The target is an Imm33-like domain-containing protein from Bacteroidota, possibly a single domain of it: MTWKEYEEVQKQICKENGADWQATPPDFIIGLATNLDKTPIYGVRDVRSDKTSGWYIWSGEYSAADDFYKPVCAAHLVDLFPPIVHYLGLAEGWRFIIDKDGYEDIWYEQD

The starting design is a 79-residue minibinder: QDYLRDYEDNAPEISRLVSLGEVAADPDLVEEFDEQVREMIERDGPRFARALIQYMDAHPGQFSAEQRARVFAAARAAR

Folding the sequences together gives this model.
Amino acid sequence: MTWKEYEEVQKQICKENGADWQATPPDFIIGLATNLDKTPIYGVRDVRSDKTSGWYIWSGEYSAADDFYKPVCAAHLVDLFPPIVHYLGLAEGWRFIIDKDGYEDIWYEQD
Amino acid sequence: QDYLRDYEDNAPEISRLVSLGEVAADPDLVEEFDEQVREMIERDGPRFARALIQYMDAHPGQFSAEQRARVFAAARAAR
């Protein structure tokens, strides 16, 4: 599946939830914690910067440790768990929780 | 960047979530926990399920793996 094809899925998910679509170029940085082998998977889209998408993504137990998140390119998520890429078009302030058995929750929340 | 803690500080459901955490911790109340979770998700819908999932992940020592699994099963069923 090409990144353009992923973006079409993202736009549909945004439409279904009332979110504006905000691009995450495949070379933009995601803050990624854990190896995504646990459930659920959380995503929060915070304010973007020059080189970062604003996404922070983790699975399982959350930690406030300073080194919890590692910088990775958004395209790397295709190698780890492709369904996450479907949500990367949600705009700043949007969050999701998904699991591998069909749980999905998408919502907007200002910090 | 404590996204889970920030949520719980402002959640309108916080008093019910704290109460469920206390029920979860009491070994005499195992069936009560399951019943309250089911009733609250059924009554208040997916928003409560989301709040409880976030609360559990912010308090990992307070809920057993079995309790966590049953919450997710109830949340999926309630859609």

The site is a set of target strands and their flanking loops, rich in aromatic side chains and edged with acidic ones. The binder's N-terminal loop lies against target Tyr42, Val44, Tyr56, Trp58 and Tyr62. Its third helix crosses target Tyr42, Ile97, Asp105 and Trp107, and its fourth meets Pro40, Asp99, Asp101 and Tyr103. All structures and binding outcomes here are computational predictions, and none has been measured.

## Round 1: F72Y

Binder Phe72, in helix 4, rests against target Pro40 and Tyr103, and F72Y adds a hydroxyl to its ring. The variant ranks lower than the starting design and is dropped. It has no reliable pose, so its contacts are unknown. One possibility is that a polar group is poorly accommodated beside the target's proline.

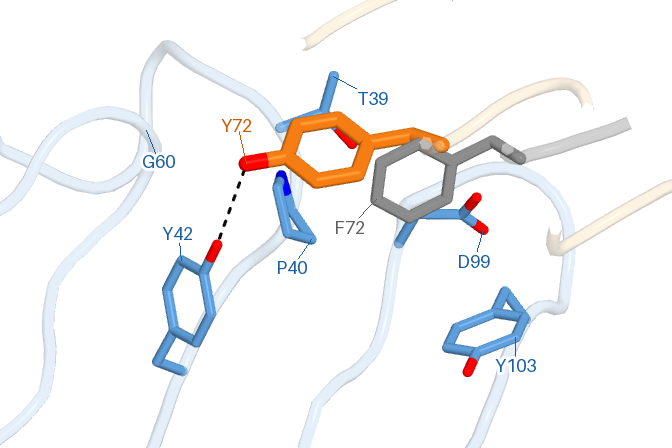
F72Y near target Pro40, Asp99 and Tyr103, with the old side chain gray, the new one orange and target residues blue. The close-ups each come from a single predicted structure, whose polar contacts are dashed; the text counts only contacts that most of the models share.

## Round 2: Q1M and L4F

Both mutations fall in the binder's N-terminal loop, where Gln1 makes a backbone hydrogen bond to target Tyr62 and Leu4 sits among target Tyr42, Trp58 and Tyr62. Predicted affinity rises, and both are kept.

Met1 only grazes Tyr62, Phe4 meets the same aromatic residues as the leucine, and binder Asp57 gains contact with target Gly60. A phenyl ring plausibly fills this aromatic cluster better, although the two mutations are not tested separately.

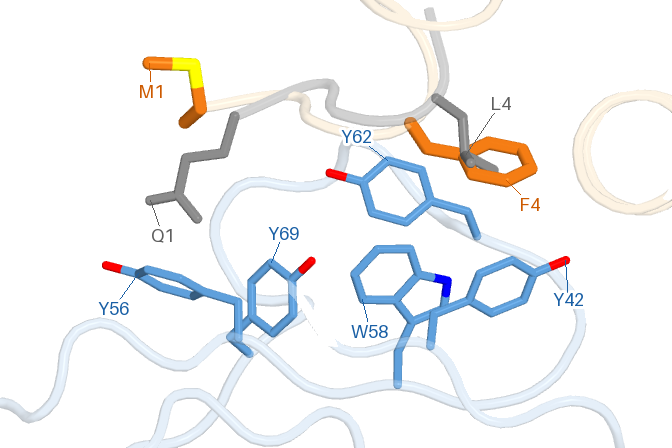
L4F and Q1M, with target Tyr42, Trp58 and Tyr62.

## Round 3: R79Q

The binder's last residue, Arg79, just brushes target Glu104. With glutamine there the design ranks higher, and R79Q is carried forward. Gln79 lies against target Tyr103 and hydrogen-bonds to the backbone of Glu104, while binder Phe72 loses contact with Tyr103. The shorter, neutral amide probably reaches this backbone more readily than a long, flexible arginine.

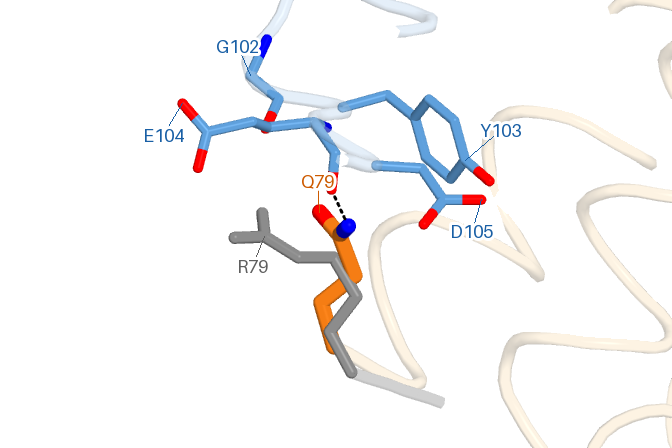
R79Q beside target Tyr103 and Glu104.

## Round 4: Y3W and I53W

Tryptophan replaces binder Tyr3, which contacts target Val44, Trp58, Tyr62 and Arg95, and binder Ile53, which meets target Ile97 and Tyr103 from helix 3. Predicted affinity falls sharply, and neither mutation is kept.

Trp3 stays in the same pocket and hydrogen-bonds to target Tyr69. Trp53 lies against target Pro40 and Tyr42 instead of its old partners, and binder Asp57 loses its hydrogen bond to Tyr42. The bulk at position 53 may disturb the seating of helix 3.

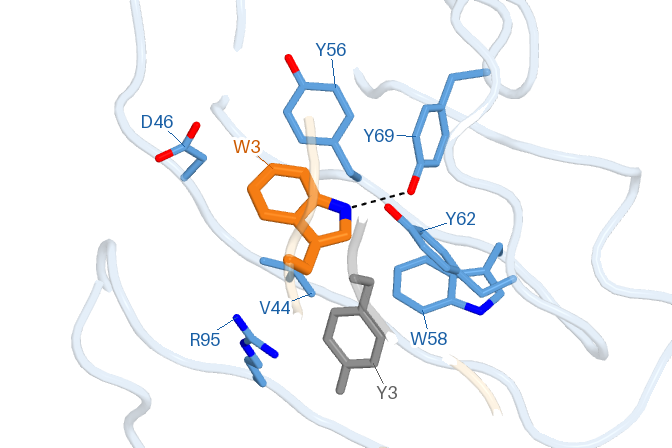
Y3W among target Val44, Trp58, Tyr62 and Tyr69.

## Round 5: M1P and Y3W

Y3W, at the tyrosine facing target Val44, Trp58, Tyr62 and Arg95, is now paired with M1P, at a methionine whose backbone bonds to Tyr62. The ranking is essentially unchanged, and the best design so far stands.

Pro1 retains the backbone bond, and Trp3 contacts target Val44, Tyr56, Trp58 and Tyr62. The pocket seems to accept a larger ring. That points toward I53W as the problem in round 4, unless the proline is compensating here.

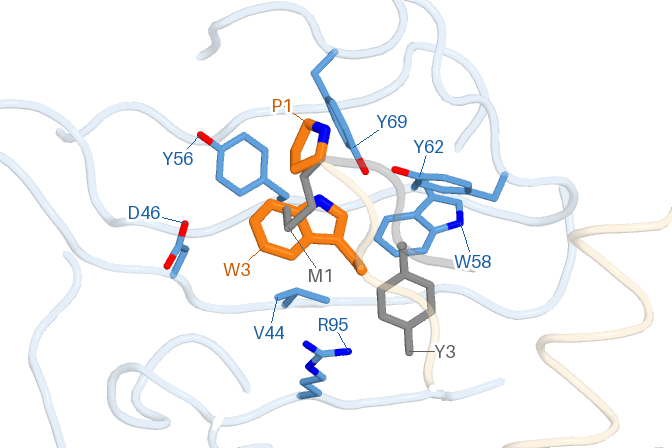
Y3W and M1P, with target Val44, Tyr56, Trp58 and Tyr62.

## Round 6: I53V and R76Q

I53V shortens the binder side chain touching target Ile97 and Tyr103. R76Q neutralizes a helix 4 arginine that forms a salt bridge with target Asp99 and lies along Asp101 and Tyr103. The pair ranks far lower and is discarded. No dependable pose emerges. Losing a positive charge beside an acidic loop could be responsible, as could thinner hydrophobic packing.

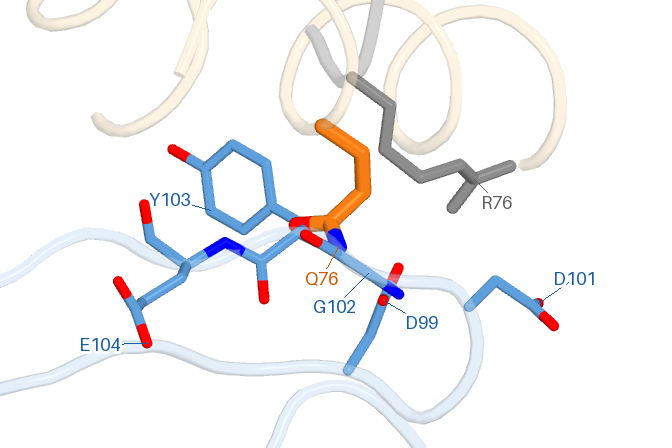
R76Q, laid onto the earlier design's pose, near target Asp99, Asp101 and Tyr103.

## Round 7: Q79L

Leucine replaces binder Gln79, which touches target Tyr103 and bonds to the Glu104 backbone. Predicted affinity falls steeply, so glutamine stays. The variant cannot be placed with confidence. Leucine is similar in size but its side chain cannot hydrogen-bond, which suggests that this position needs a polar group as well as packing.

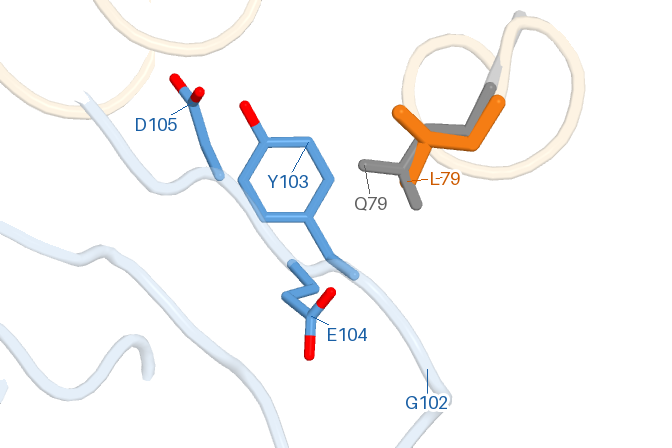
Q79L, laid onto the earlier design's pose, beside target Tyr103 and Glu104.

## Round 8: M1I and P60N

Two binder loop residues change: Met1, with its backbone bond to target Tyr62, and Pro60, which leans on target Glu61. The result ranks far below the best design so far and is set aside.

Asn60 keeps the Glu61 contact and adds a hydrogen bond, but Ile1 has no stable partner. Binder Tyr3 loses target Val44 and Arg95, and binder Arg50 loses its packing against Asp105. Either branching at position 1 or the loss of proline's rigidity may shift the binder, at a cost the new bond does not repay.

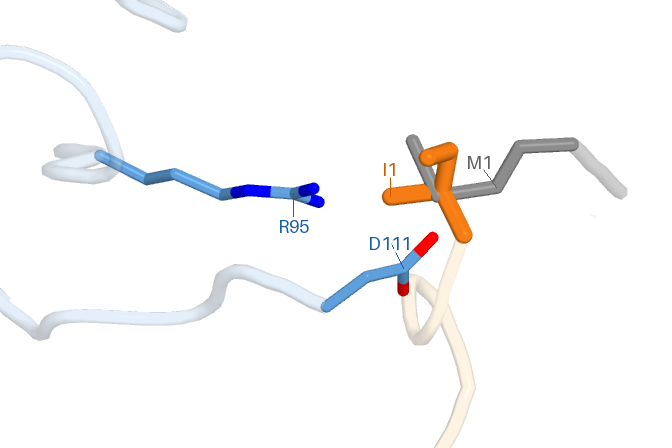
M1I, with the old binder laid onto the new pose, near target Arg95 and Asp111.

## Round 9: E8P, D44G and A74I

Binder Glu8 is in the N-terminal loop, Asp44 in helix 2 and Ala74 in helix 4, and none holds a steady contact with the target. Mutated together, they raise predicted affinity, and all three changes are adopted.

The new residues also stay off the target. Binder Tyr3 now hydrogen-bonds to target Asp46 and sits against Asp46 and Tyr56, giving up packing with Tyr62 and Arg95. Direct contacts do not explain the gain. Proline may stiffen the loop, or shedding two negative charges may suit an acidic target.

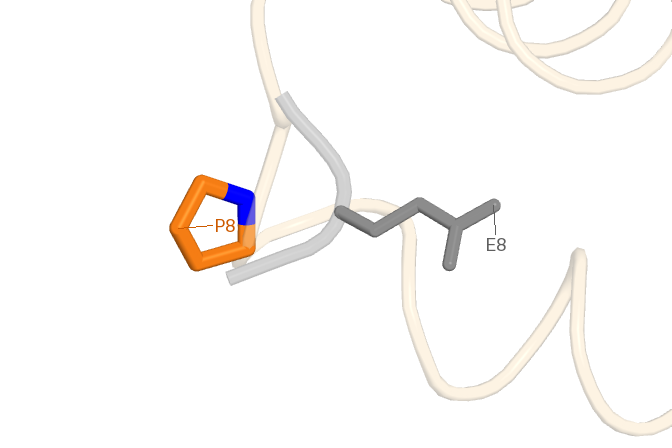
E8P, with the old binder laid onto the new pose and no target residue close enough to draw.

## Round 10: F4L, E42R and Q79R

F4L and Q79R restore starting residues, replacing the phenylalanine amid target Tyr42, Trp58 and Tyr62 and the glutamine at target Tyr103 and Glu104. E42R alters a helix 2 residue with no lasting target contact. This variant ranks much lower and is not kept.

Neither Leu4 nor Arg42 engages the target, and binder Ile53 loses target Ile97. Arg79 makes the same contacts as glutamine in this pose. The vacated aromatic cluster is therefore a likely cause, though the other mutations may contribute.

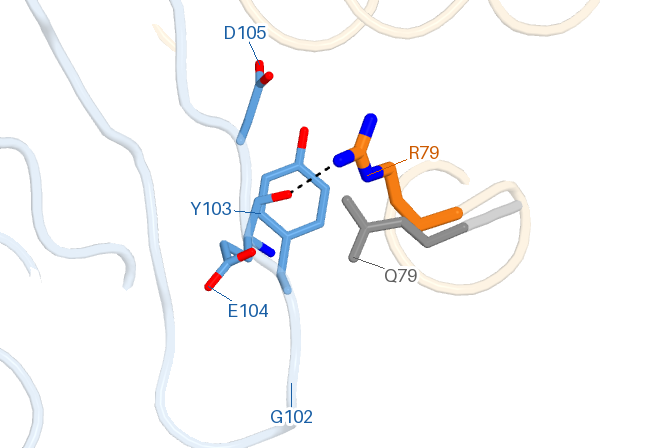
Q79R alongside target Tyr103 and Glu104.

## Round 11: Y3L, F4M and Q79R

Binder Tyr3 bonds to target Asp46 in a pocket lined by Val44, Tyr56, Trp58 and Tyr69, and Phe4 occupies the adjacent aromatic cluster. Both become aliphatic, while Gln79, at target Tyr103 and Glu104, becomes arginine. A large fall in predicted affinity follows, and the set is rejected.

Leu3 retains only target Val44, Met4 only Trp58, and Arg79 merely skims Gly102 and Glu104. Contacts thin at both ends of the binder, and the aliphatic chains apparently cannot cover the surface that the rings do.

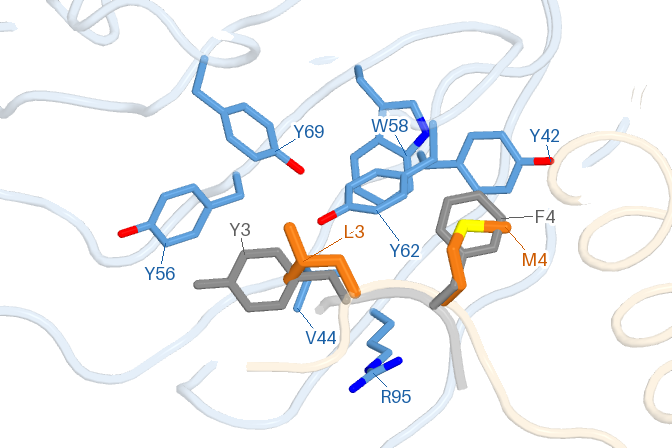
Y3L and F4M among target Tyr42, Val44, Trp58 and Tyr62.

## Round 12: R50I and D57V

Hydrophobic residues replace two charged ones on helix 3. Binder Arg50 forms a salt bridge with target Asp105 and lies against Trp107, while Asp57 hydrogen-bonds to target Tyr42 and contacts the loop from Gly60 to Tyr62. The variant ranks far lower, and both original residues stay. There is no trustworthy pose, but neither replacement can make those polar side-chain interactions, so one or both probably matter.

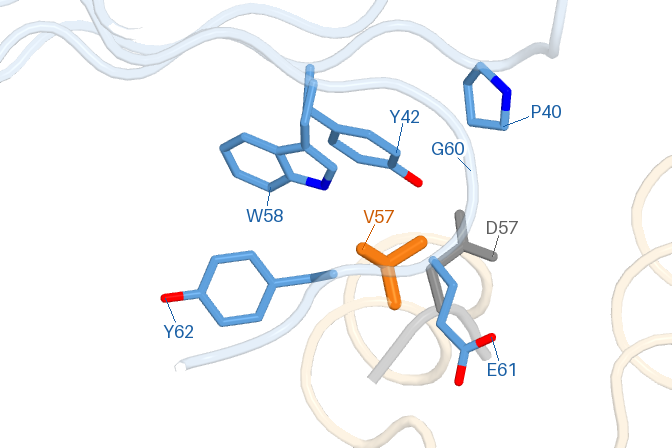
D57V near target Tyr42, Gly60, Glu61 and Tyr62.

## Round 13: Y7E and F72L

Binder Tyr7, in the N-terminal loop, lightly touches target Trp107 and Glu109, and Phe72 rests on target Pro40. With glutamate and leucine in their places, predicted affinity holds about level, and neither is adopted.

Glu7 has no steady partner, Leu72 still meets Pro40, and binder Tyr3 loses packing with target Trp58 and Tyr69. Taken with round 1, this suggests that position 72 needs nonpolar character more than it needs a ring.

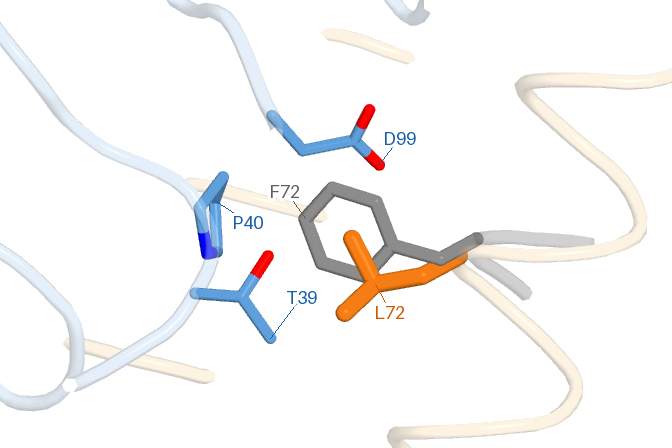
F72L beside target Thr39, Pro40 and Asp99.

## Round 14: F4L and R50W

F4L removes the ring facing target Tyr42, Trp58 and Tyr62, and R50W replaces the arginine at target Asp105 and Trp107. The design ranks much lower and is dropped. Its pose is too uncertain to read. Tryptophan cannot form the salt bridge, and leucine may underfill the cluster, but their effects cannot be separated.

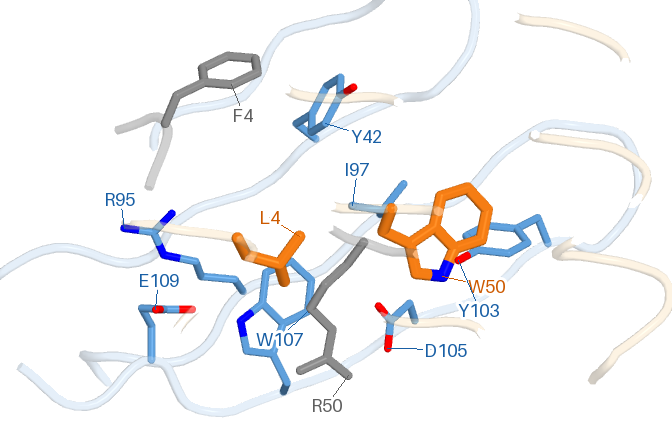
R50W and F4L, laid onto the earlier design's pose, with target Tyr42, Asp105 and Trp107.

## Round 15: F4S and Q79L

Serine replaces binder Phe4 in the target's aromatic cluster, and leucine replaces Gln79 at target Tyr103 and Glu104. Predicted affinity falls heavily, leaving the best design so far in place.

The binder adopts a different pose, with Ser4 grazing target Tyr103 and Asp105 and Leu79 against target Glu8, Val9 and Gln12. This may reflect weakened anchors at both ends. Q79L alone causes a large fall in round 7, so the share of F4S is unclear.

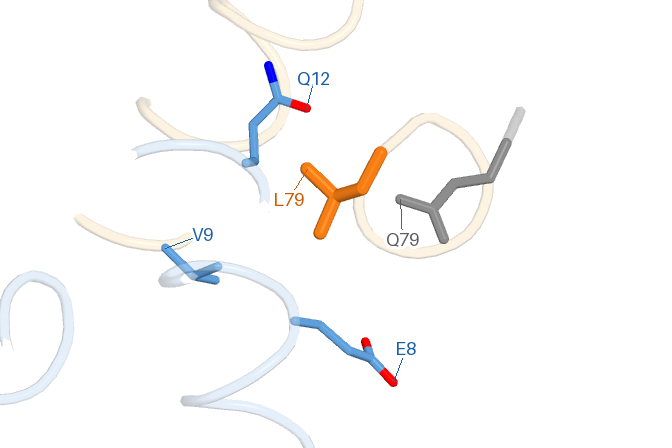
Q79L, with the old binder laid onto the new pose, near target Glu8, Val9 and Gln12.

## Round 16: D2N and N10F

Both mutations affect binder loop residues: Asp2 makes glancing contact with target Tyr62, and Asn10 has no consistent partner. The variant ranks higher and becomes the best design so far.

Asn2 settles against Tyr62, while Phe10 stays off the target. Binder Tyr3 loses its backbone bond to Tyr62 and its contact with Tyr69. A neutral amide may sit more comfortably than a carboxylate beside an aromatic ring on an acidic surface, but an indirect effect of Phe10 is also possible.

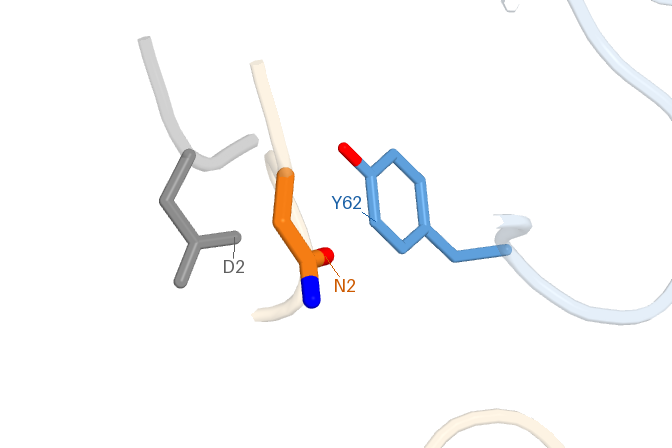
D2N beside target Tyr62.

## Round 17: N2E and Q79R

N2E puts a negative charge on the residue lying against target Tyr62, and Q79R puts a positive one at the contact with target Tyr103 and the Glu104 backbone. The pair ranks far lower and is not retained.

Glu2 still meets Tyr62, but Arg79 loses the hydrogen bond and hardly reaches either partner. Across the variants, arginine seems to hold this contact less reliably than glutamine. The renewed charge at position 2 may add to the cost.

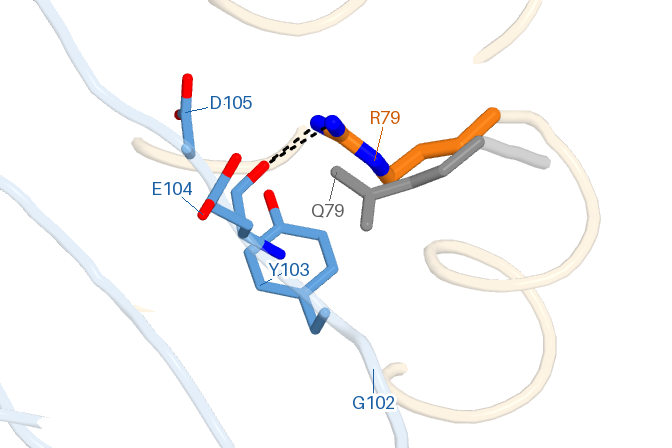
Q79R with target residues Gly102 through Asp105.

## Round 18: I53V and D57S

Two helix 3 side chains shrink: Ile53, which contacts target Tyr42, Ile97 and Tyr103, and Asp57, which bonds to Tyr42 and touches Gly60 and Glu61. Predicted affinity falls a long way, and both mutations are discarded.

Val53 makes a backbone bond to Tyr42 but no longer reaches Tyr103. Ser57 bonds to the Gly60 backbone instead of Tyr42. On helix 4, binder Arg68 loses its bond to target Thr39, and Arg76 its salt bridge with Asp101. The shorter side chains may reseat the binder enough to disturb the neighboring helix.

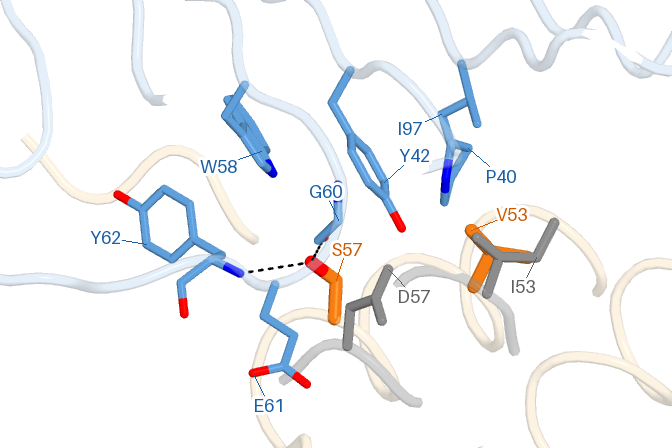
D57S and I53V near target Tyr42, Gly60, Glu61 and Ile97.

## The final design and the target's preferences

The best design overall comes from round 16: MNYFRDYPDFAPEISRLVSLGEVAADPDLVEEFDEQVREMIERGGPRFARALIQYMDAHPGQFSAEQRARVFAIARAAQ

It carries Q1M, D2N, L4F, E8P, N10F, D44G, A74I and R79Q. It ranks far higher than the starting design, and its interface is predicted with confidence.

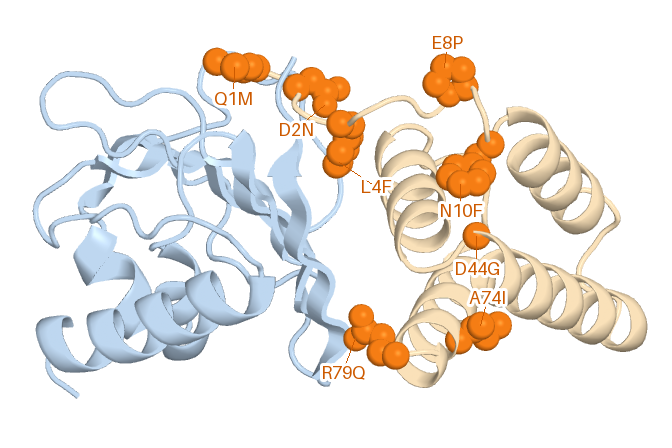
The final complex, with the target pale blue, the binder pale orange and side chains that differ from the start as orange spheres.

In the binder's N-terminal loop, the predictions favor aromatic residues at positions 3 and 4. Tyr3 fits against target Val44, Tyr56 and Trp58 and bonds to Asp46, while Phe4 joins target Tyr42, Trp58 and Tyr62. Tryptophan appears tolerable at position 3, and a neutral residue may be preferable at position 2.

Along helix 3, they favor Arg50 opposite target Asp105, a medium-sized hydrophobic Ile53 over Ile97 and Tyr103, and Asp57 to bond with Tyr42. On helix 4, Arg76 complements target Asp99 and Asp101. All these preferences rest on combined mutations. Single mutations give more direct support to glutamine at position 79, where it reaches the target Glu104 backbone, and to phenylalanine over tyrosine at position 72, beside target Pro40.

The predictions argue against removing the rings at positions 3 and 4, resizing Ile53, stripping the charges at positions 50, 57 and 76, or placing leucine or arginine at position 79. Overall, they favor rings against this target's aromatic patch and well-matched polar partners around its acidic rim.